A surface that mixes hydrocarbon side chains, acidic groups and exposed backbone poses a chemical problem. Covering nonpolar atoms releases water and usually pays, but every polar group covered along with them loses its water too and needs a new partner. Here that surface belongs to an FeS assembly SUF system protein from Flavobacteriaceae, and the binder is a nanobody. The structures and binding effects are all model predictions, and experiments might disagree.

Target sequence: MENLEKENQIIDQLKMVYDPEIPVNVYDLGLIYDCKILAEDRVEILMTLTSPSCAMAGMIVDEVRERVSELDFIKKTTVELTWDPPWDKILMSDEALLLLGFM

Starting nanobody: QVQLQESGGGLVQAGGSLRLSCTTSGLIIGIQAISWFRQAPGEEREFVGAIMTKSSYTDYADSVKGRFTISRDNAKNTFYLQMNSLKTEDTAVYYCAARSRYITRDPDEQDYWGQGTQVTVSS

Folding the sequences together gives this model.
């Protein structure tokens, strides 16, 4: 499976995970800062949230890990949170901007 | 790791047009911005313009605004710089750069750089 196809499948799974306050998925919000496909079918994800004080942070991270792990070519997913750099609304996709009325 | 390769440079007469390509290899899922910079001999790298990878948001230097347009091809992970109404002062090596944050004009804040492609505008 080519890396582009793997990337697209990962993106599809990320689009199933939603922010608890903003009705937009974590990918279209621009919350995914890095994604690495490593040896032995491991995936490492670096992500942020819209607020560092979100009580749902652990649940969102767990959902990202679980959704990405559903892919047949992935044996293990790790997800790390960071707030450096802090999230900014400019990171949102055109789809997210349109949905939220910024376009 | 993300790698960037510019192409499409060359010699063009003033008033002409040229399209540069920046082809990405590796996973770009976390890359938030792609920027073009240029460097003439003896000068520092100068910001030309940038695009957010997931949106239509762009920023352009005043010197190229209205003449240059940045676009992307989602199917191929390729970003373009369309340069119209070229002037001799546009002569430079053009670089694409990528970062994991929103657009910045600061060359020191870029995470990845291409090797550059020469653009020469003759009078």
């Amino acid at each position: 499976m080519e890396n582009l196809e793997k990337e697209n499948q990962i993106i599809d799974q990320l689009k199933m995970v939603y922010d608890p306050e903003i009705p937009v998925n974590v990918y279209d919000l621009g919350l995914i800062y890095d994604c690495k496909i490593l040896a032995e079918d491991r995936v490492e994800i670096l992500m942020t949230l819209t607020s560092p004080s979100c009580a749902m942070a652990g649940m969102i991270v767990d959902e990202v890990r679980e959704r990405v792990s559903e892919l047949d070519f992935i044996k293990k997913t790790t997800v790390e949170l960071t707030w450096d750099p802090p999230w900014d609304k400019i990171l949102m996709s055109d789809e997210a901007l349109l949905l939220l009325g910024f376009m | 790791q993300v790698q960037l390769q510019e192409s499409g440079g060359g010699l063009v007469q003033a008033g002409g047009s040229l399209r540069l390509s920046c082809t990405t290899s590796g996973l770009i899922i976390g890359i938030q911005a792609i920027s073009w910079f240029r460097q003439a001999p003896g000068e520092e790298r100068e910001f030309v313009g940038a695009i957010m990878t997931k949106s239509s948001y762009t920023d352009y230097a005043d010197s190229v605004k209205g003449r240059f347009t940045i676009s992307r091809d989602n199917a191929k992970n390729t970003f373009y710089l369309q340069m119209n109404s070229l002037k001799t002062e546009d002569t430079a090596v053009y670089y694409c750069a990528a970062r994991s944050r929103y657009i910045t004009r600061d060359p020191d804040e870029q995470d990845y750089w291409g090797q550059g492609t020469q653009v020469t505008v003759s009078s």

Numbering runs sequentially along each chain, without an antibody scheme. Initially, the binder's CDR1 lies against the target's first helix, around Glu7, and a nearby strand. CDR2 reaches the target's Ile90 to Asp94, and CDR3 its Pro85 to Leu91. Each design makes one binder substitution in the parent, the best design so far.

In the Q32Y variant, changed in CDR1, predicted recognition of the target is better. The binder's Gln32 hydrogen-bonds to the backbone of target Ile32 and touches target Leu91. Tyrosine keeps both interactions, adds a hydrogen bond to the target's Gly30 backbone, and rests against its Gly30 and Ile32. A ring tipped with a hydroxyl probably suits this spot because it covers surface while satisfying backbone groups. Although binder Tyr57 loses contact with target Ile90, Q32Y is carried forward.

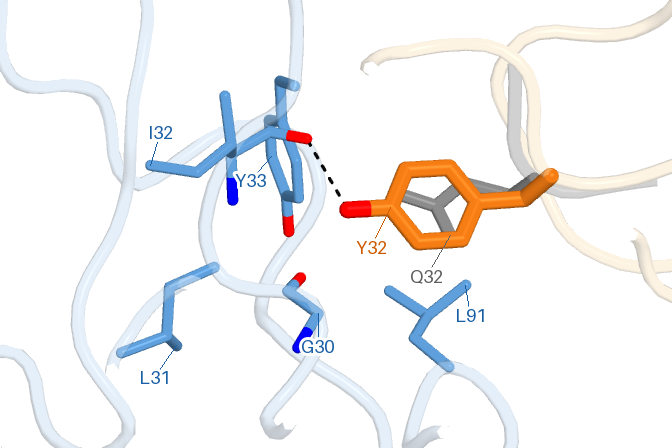
Q32Y beside target Gly30, Ile32 and Leu91, with the old side chain gray, the new one orange and target residues blue. Dashes in these pictures mark polar contacts in a single prediction; the text counts only contacts that most of the models share.

With Y32E at the same position, binding drops sharply, per the model. The parent's tyrosine engages the target's Gly30, Ile32 and Leu91, whereas the glutamate variant cannot be placed reliably. Since glutamine is similar in size and is accommodated, charge is the likely problem: a carboxylate is costly to bury and cannot donate hydrogen bonds to backbone carbonyls.

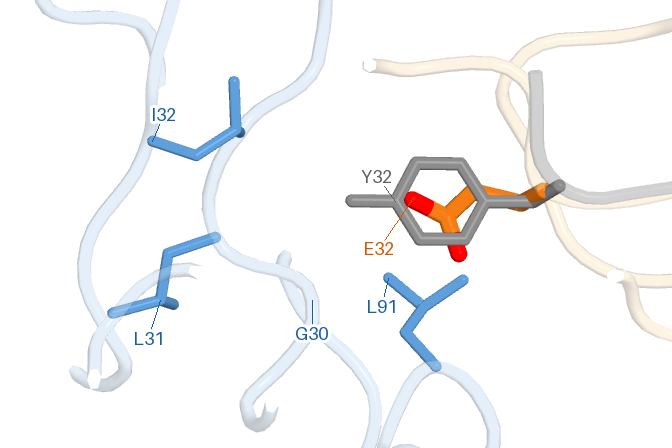
Y32E with target Gly30, Leu31, Ile32 and Leu91.

For the L27W variant, also in CDR1, the predicted affinity declines. The binder's Leu27 sits between the target's helix and strand, against Glu7, Cys35 and Ile37. Tryptophan retains Glu7 and Ile37 but trades Cys35 for Lys6 and Ile10 on the target's helix, and binder Tyr57 regains target Ile90. The indole may be too broad to settle where leucine does.

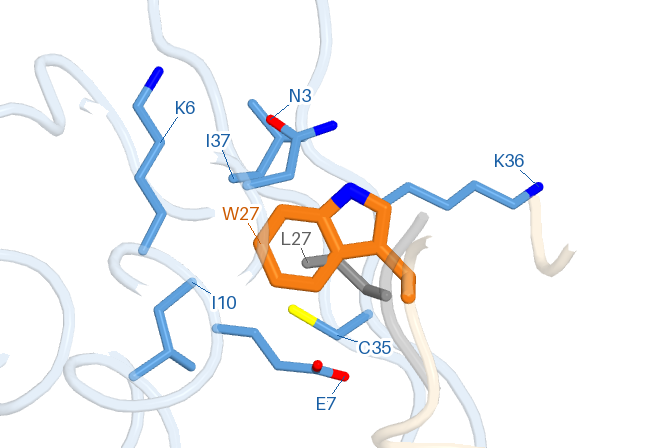
L27W among target Lys6, Glu7, Ile10, Cys35 and Ile37.

Modelled binding by the I29M variant trails that of the parent. The binder's Ile29, in CDR1, fills a largely nonpolar pocket lined by the target's Glu7, Ile10, Ile11, Tyr27, Ile32 and Cys35, while its backbone hydrogen-bonds to that Glu7. Methionine keeps all this and reaches target Leu14 as well, so the contacts alone do not explain the decline. One possibility is that a flexible chain pays more to be held still than branched isoleucine does.

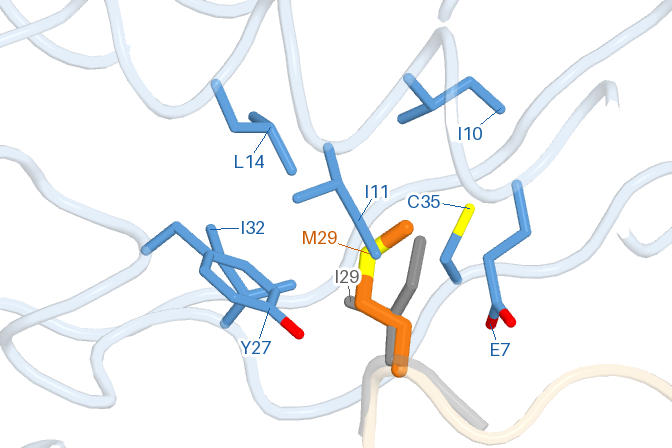
I29M among target Glu7, Ile10, Ile11, Leu14, Tyr27, Ile32 and Cys35.

S100H, in CDR3, likely gives a better binder than the parent. The binder's Ser100 has no lasting contact with the target. Histidine hydrogen-bonds to the backbone of target Tyr33 and lies against target Asp34, and binder Tyr102 gains contact with target Leu91. The imidazole appears to supply the reach that serine lacks, with polarity suited to an exposed strand. The parent now carries Q32Y and S100H.

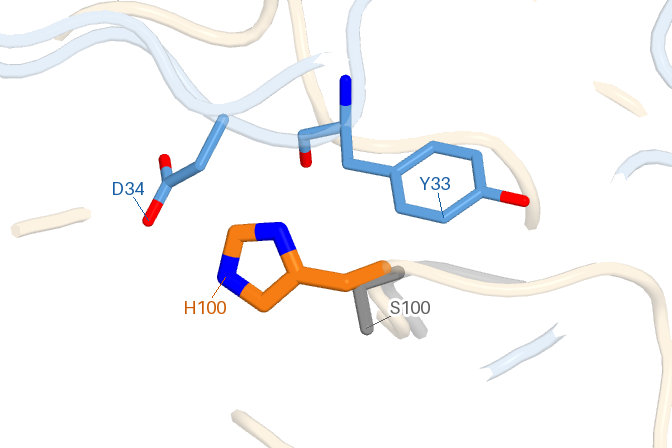
S100H next to target Tyr33 and Asp34.

In the I28T variant, back in CDR1, predicted recognition is intact. The binder's Ile28 holds target Glu7 through a backbone hydrogen bond. Threonine preserves it and adds another from its side chain, while binder Leu27 picks up target Lys36. An exposed hydrogen bond often just replaces one to water, which may explain the lack of gain. The parent keeps isoleucine.

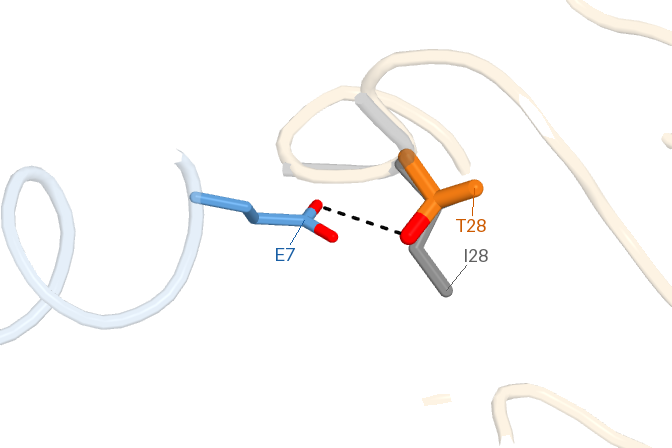
I28T next to target Glu7.

With I29H, binding falls steeply, according to the model. The nanobody adopts a different pose, and its residue 29 gives up the pocket and the bond to target Glu7, instead touching and hydrogen-bonding to target Asp94. A flat, polar imidazole is presumably a poor substitute for isoleucine among hydrocarbon side chains. The new bond belongs to a rearranged complex and does not make up the loss.

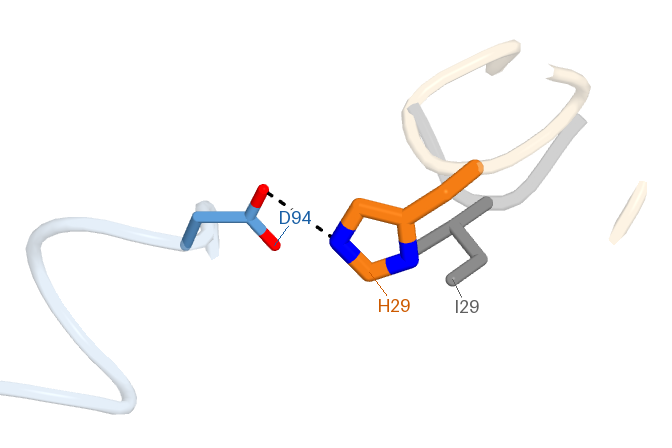
I29H near target Asp94, with the old binder laid onto the new pose.

For the R101Y variant, in CDR3, the computed affinity improves. The binder's Arg101 leans on target Pro85. Tyrosine keeps that contact, extends to target Leu91 and hydrogen-bonds to the backbone of target Pro86. Aromatic rings stack well on proline, and this one probably covers the nonpolar patch better than a flexible, charged arginine. R101Y joins Q32Y and S100H in the parent.

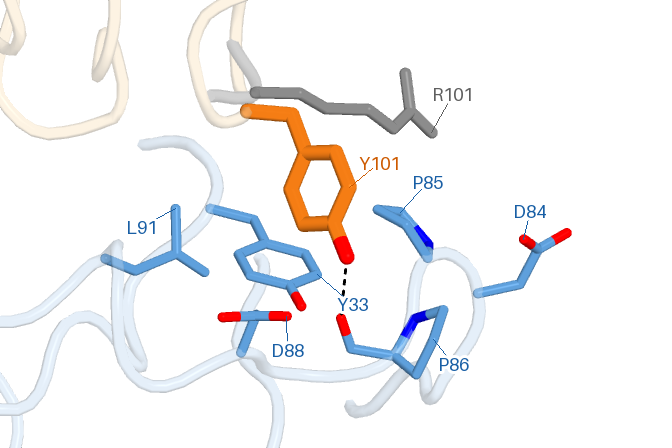
R101Y with target Pro85, Pro86 and Leu91.

Predicted binding by the Q110L variant, later in CDR3, falls far behind that of the parent. Neither glutamine nor leucine makes steady contact with the target, yet the interface changes. Binder Tyr101 loses the target's Pro86 backbone and Leu91 and gains its Tyr33, while binder Tyr102 loses target Asp88. The effect seems indirect, with Gln110 perhaps supporting the loop shape that presents these tyrosines.

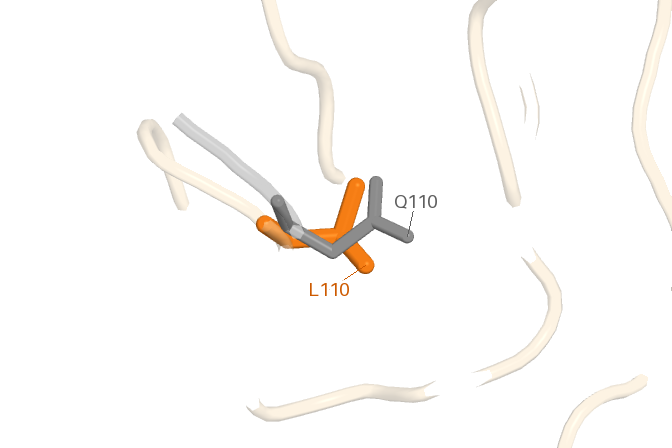
Q110L, with no target residue close enough to be drawn.

S55K, in CDR2, likely leaves the binder on par with the parent. The binder's Ser55 only grazes the target's Met92, Ser93 and Asp94, whereas lysine hydrogen-bonds to the backbone of its Ile90 and Met92. Ordering and partly dehydrating a long, charged chain may cost about what those bonds return. Serine stays.

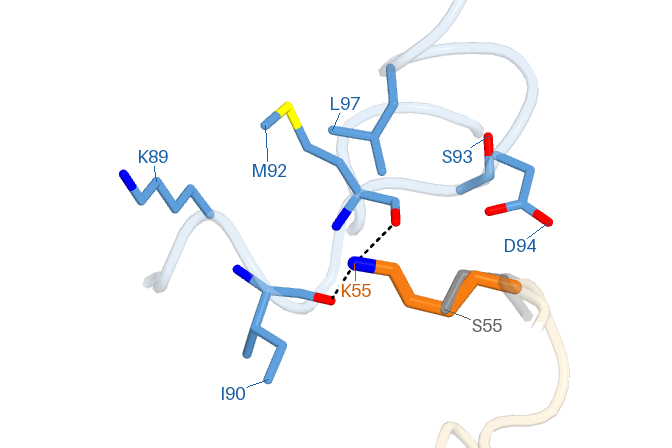
S55K near target Ile90, Met92, Ser93 and Asp94.

In the I28D variant of CDR1, predicted recognition is much poorer. The backbone hydrogen bond to target Glu7 disappears, leaving only a glancing contact, and the pose shifts. Binder Leu27 loses the target's Glu7, Cys35 and Ile37. Elsewhere, binder Ile31 forms a backbone hydrogen bond with target Tyr33, binder Tyr101 touches that same residue, and binder Arg72 makes a salt bridge with target Asp94, without rescuing the design. Since neutral, polar threonine is tolerated here, repulsion between the aspartate and target Glu7 is the likely cause.

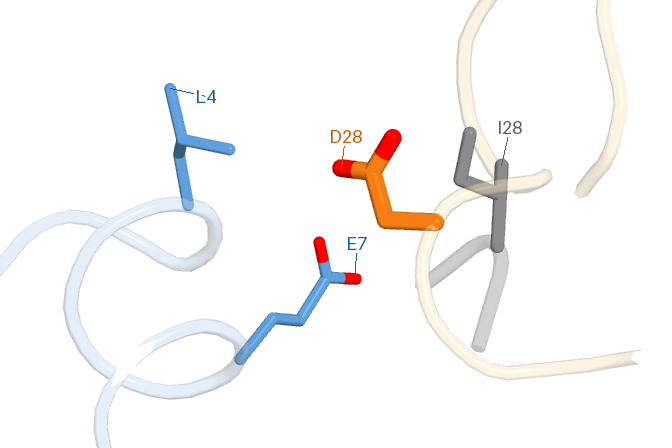
I28D near target Leu4 and Glu7.

With L27I, binding holds steady in the model. Like leucine, isoleucine at this CDR1 position touches the target's Glu7, Cys35 and Ile37, and it also reaches target Asn3. Taken with the tryptophan result, this suggests that a medium-sized aliphatic group matters more than its exact branching. The parent retains leucine.

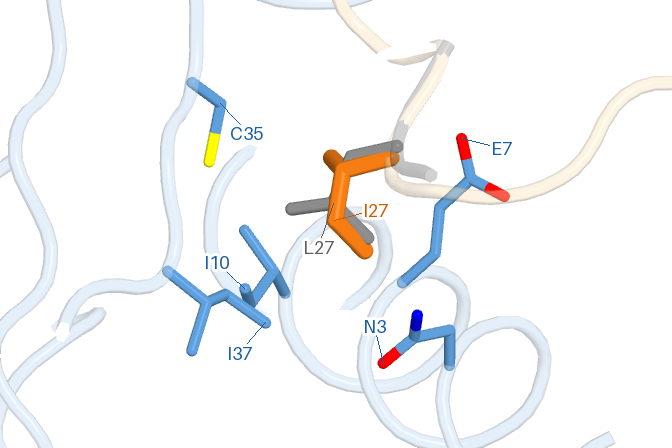
L27I among target Asn3, Glu7, Cys35 and Ile37.

For the Y101G variant, the expected affinity declines sharply. Removing this CDR3 side chain removes the contact with target Pro85 and the hydrogen bond to target Pro86, and leaves only a faint touch on target Leu91. Glycine may also loosen the loop. The order of tyrosine, then arginine, then glycine would fit a site that rewards having its nonpolar surface covered.

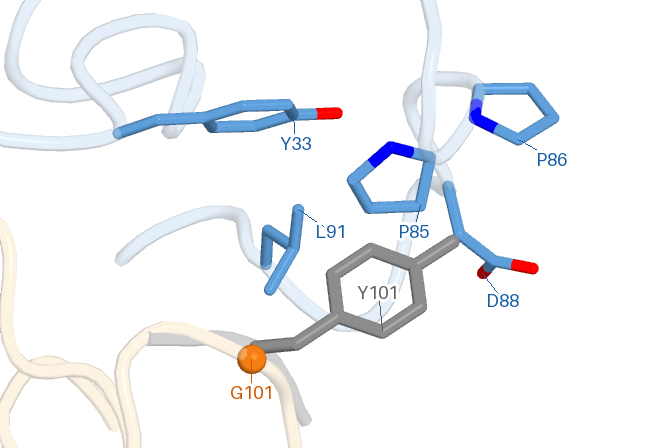
Y101G with target Pro85, Pro86 and Leu91.

Modelled binding by the I28V variant resembles that of the parent, which is kept. Valine preserves the backbone hydrogen bond from CDR1 to target Glu7. Isoleucine, threonine and valine are all neutral and beta-branched, and all fare alike, so this position appears to contribute mainly through its backbone.

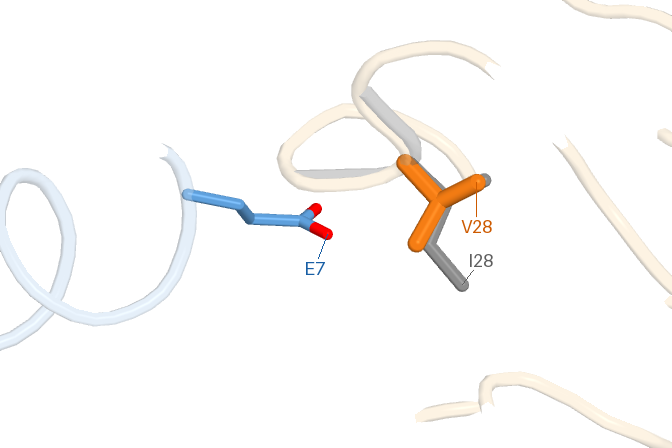
I28V next to target Glu7.

Y57R, in CDR2, likely gives a far poorer binder than the parent. The binder's Tyr57 rests on target Ile90. Arginine instead hydrogen-bonds to the backbone of the target's Ile90 and Met92 and forms a salt bridge with its Asp94. Binder Ser55 also comes against that aspartate, but binder Lys54 loses its backbone-to-backbone hydrogen bond with it. The exposed polar contacts apparently cannot repay the loss of both aromatic packing and backbone pairing.

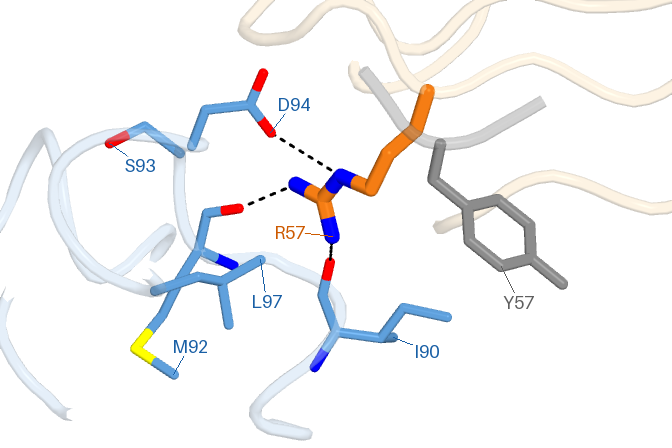
Y57R near target Ile90, Met92 and Asp94.

When I29H is made in the present parent, which includes Tyr101, predicted recognition is again much poorer. Isoleucine anchors CDR1 in the pocket around the target's Ile10, Ile11 and Tyr27, but with histidine no dependable arrangement of the complex emerges. The improved CDR3 does not appear to compensate for a polar ring at this position.

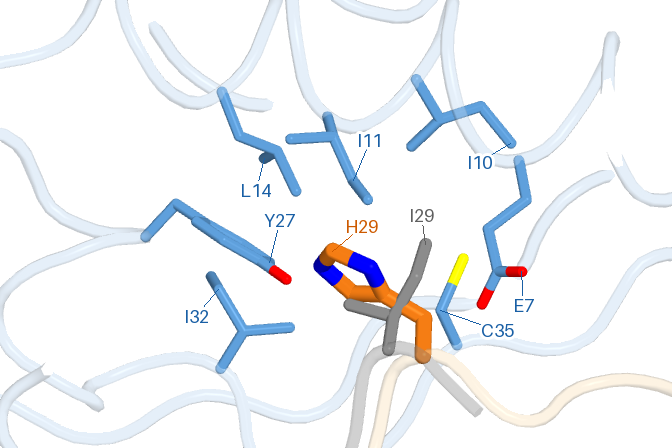
I29H laid onto the earlier design's pose, among target Glu7, Ile10, Ile11, Tyr27, Ile32 and Cys35.

With S56Y, in CDR2, binding is about unchanged, per the model. The binder's Ser56 hydrogen-bonds to target Asp94 through both backbone and side chain. Tyrosine keeps the backbone bond and exchanges the other for contact with the target's Asp94 and Met103. The trade seems roughly even, and serine is retained.

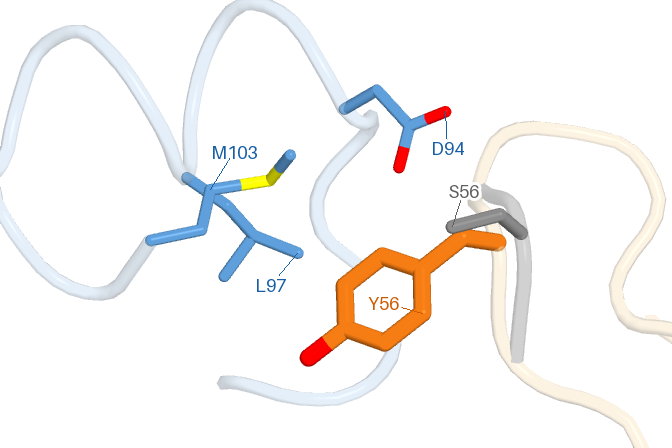
S56Y near target Asp94, Leu97 and Met103.

The best design overall carries Q32Y, S100H and R101Y. It is predicted to bind far better than the starting nanobody, and its interface is modelled with confidence.

Final nanobody: QVQLQESGGGLVQAGGSLRLSCTTSGLIIGIYAISWFRQAPGEEREFVGAIMTKSSYTDYADSVKGRFTISRDNAKNTFYLQMNSLKTEDTAVYYCAARHYYITRDPDEQDYWGQGTQVTVSS

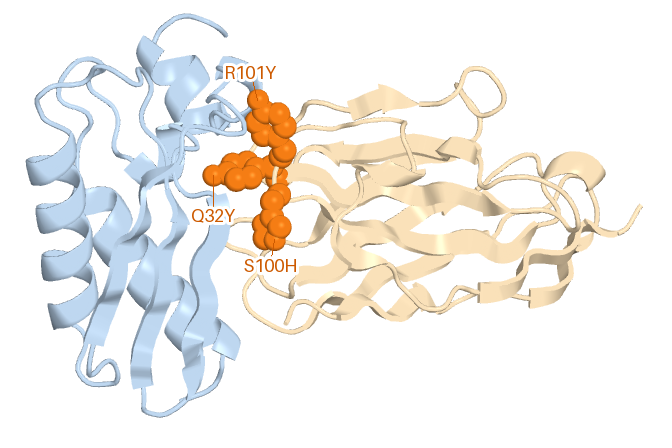
The whole final complex, with the target pale blue, the binder pale orange and the side chains that differ from the start as orange spheres.

For this target, the predictions favor aliphatic anchors accompanied by rings that can hydrogen-bond to backbone. In CDR1, that means isoleucine at binder position 29 for the nonpolar pocket, leucine or isoleucine at 27, and tyrosine at 32 for the target's Gly30 and Ile32. In CDR3, they favor histidine at 100 against the target's strand and tyrosine at 101 over its Pro85 and Leu91, with Gln110 retained behind them. Binder Tyr102 also meets the target's Ile90 and Leu91, though no alternative is tested. In CDR2, they favor keeping Tyr57 on target Ile90 and preserving the backbone bonds to target Asp94.

Binder positions 55 and 56 allow some freedom, as does 28 among neutral, beta-branched residues. The predictions argue against acids at 28 or 32, tryptophan at 27, methionine and especially histidine at 29, arginine at 57, glycine at 101 and leucine at 110. Extra contacts alone do not ensure better predicted binding, and the gains here come where a ring both meets the target's surface and hydrogen-bonds to its backbone.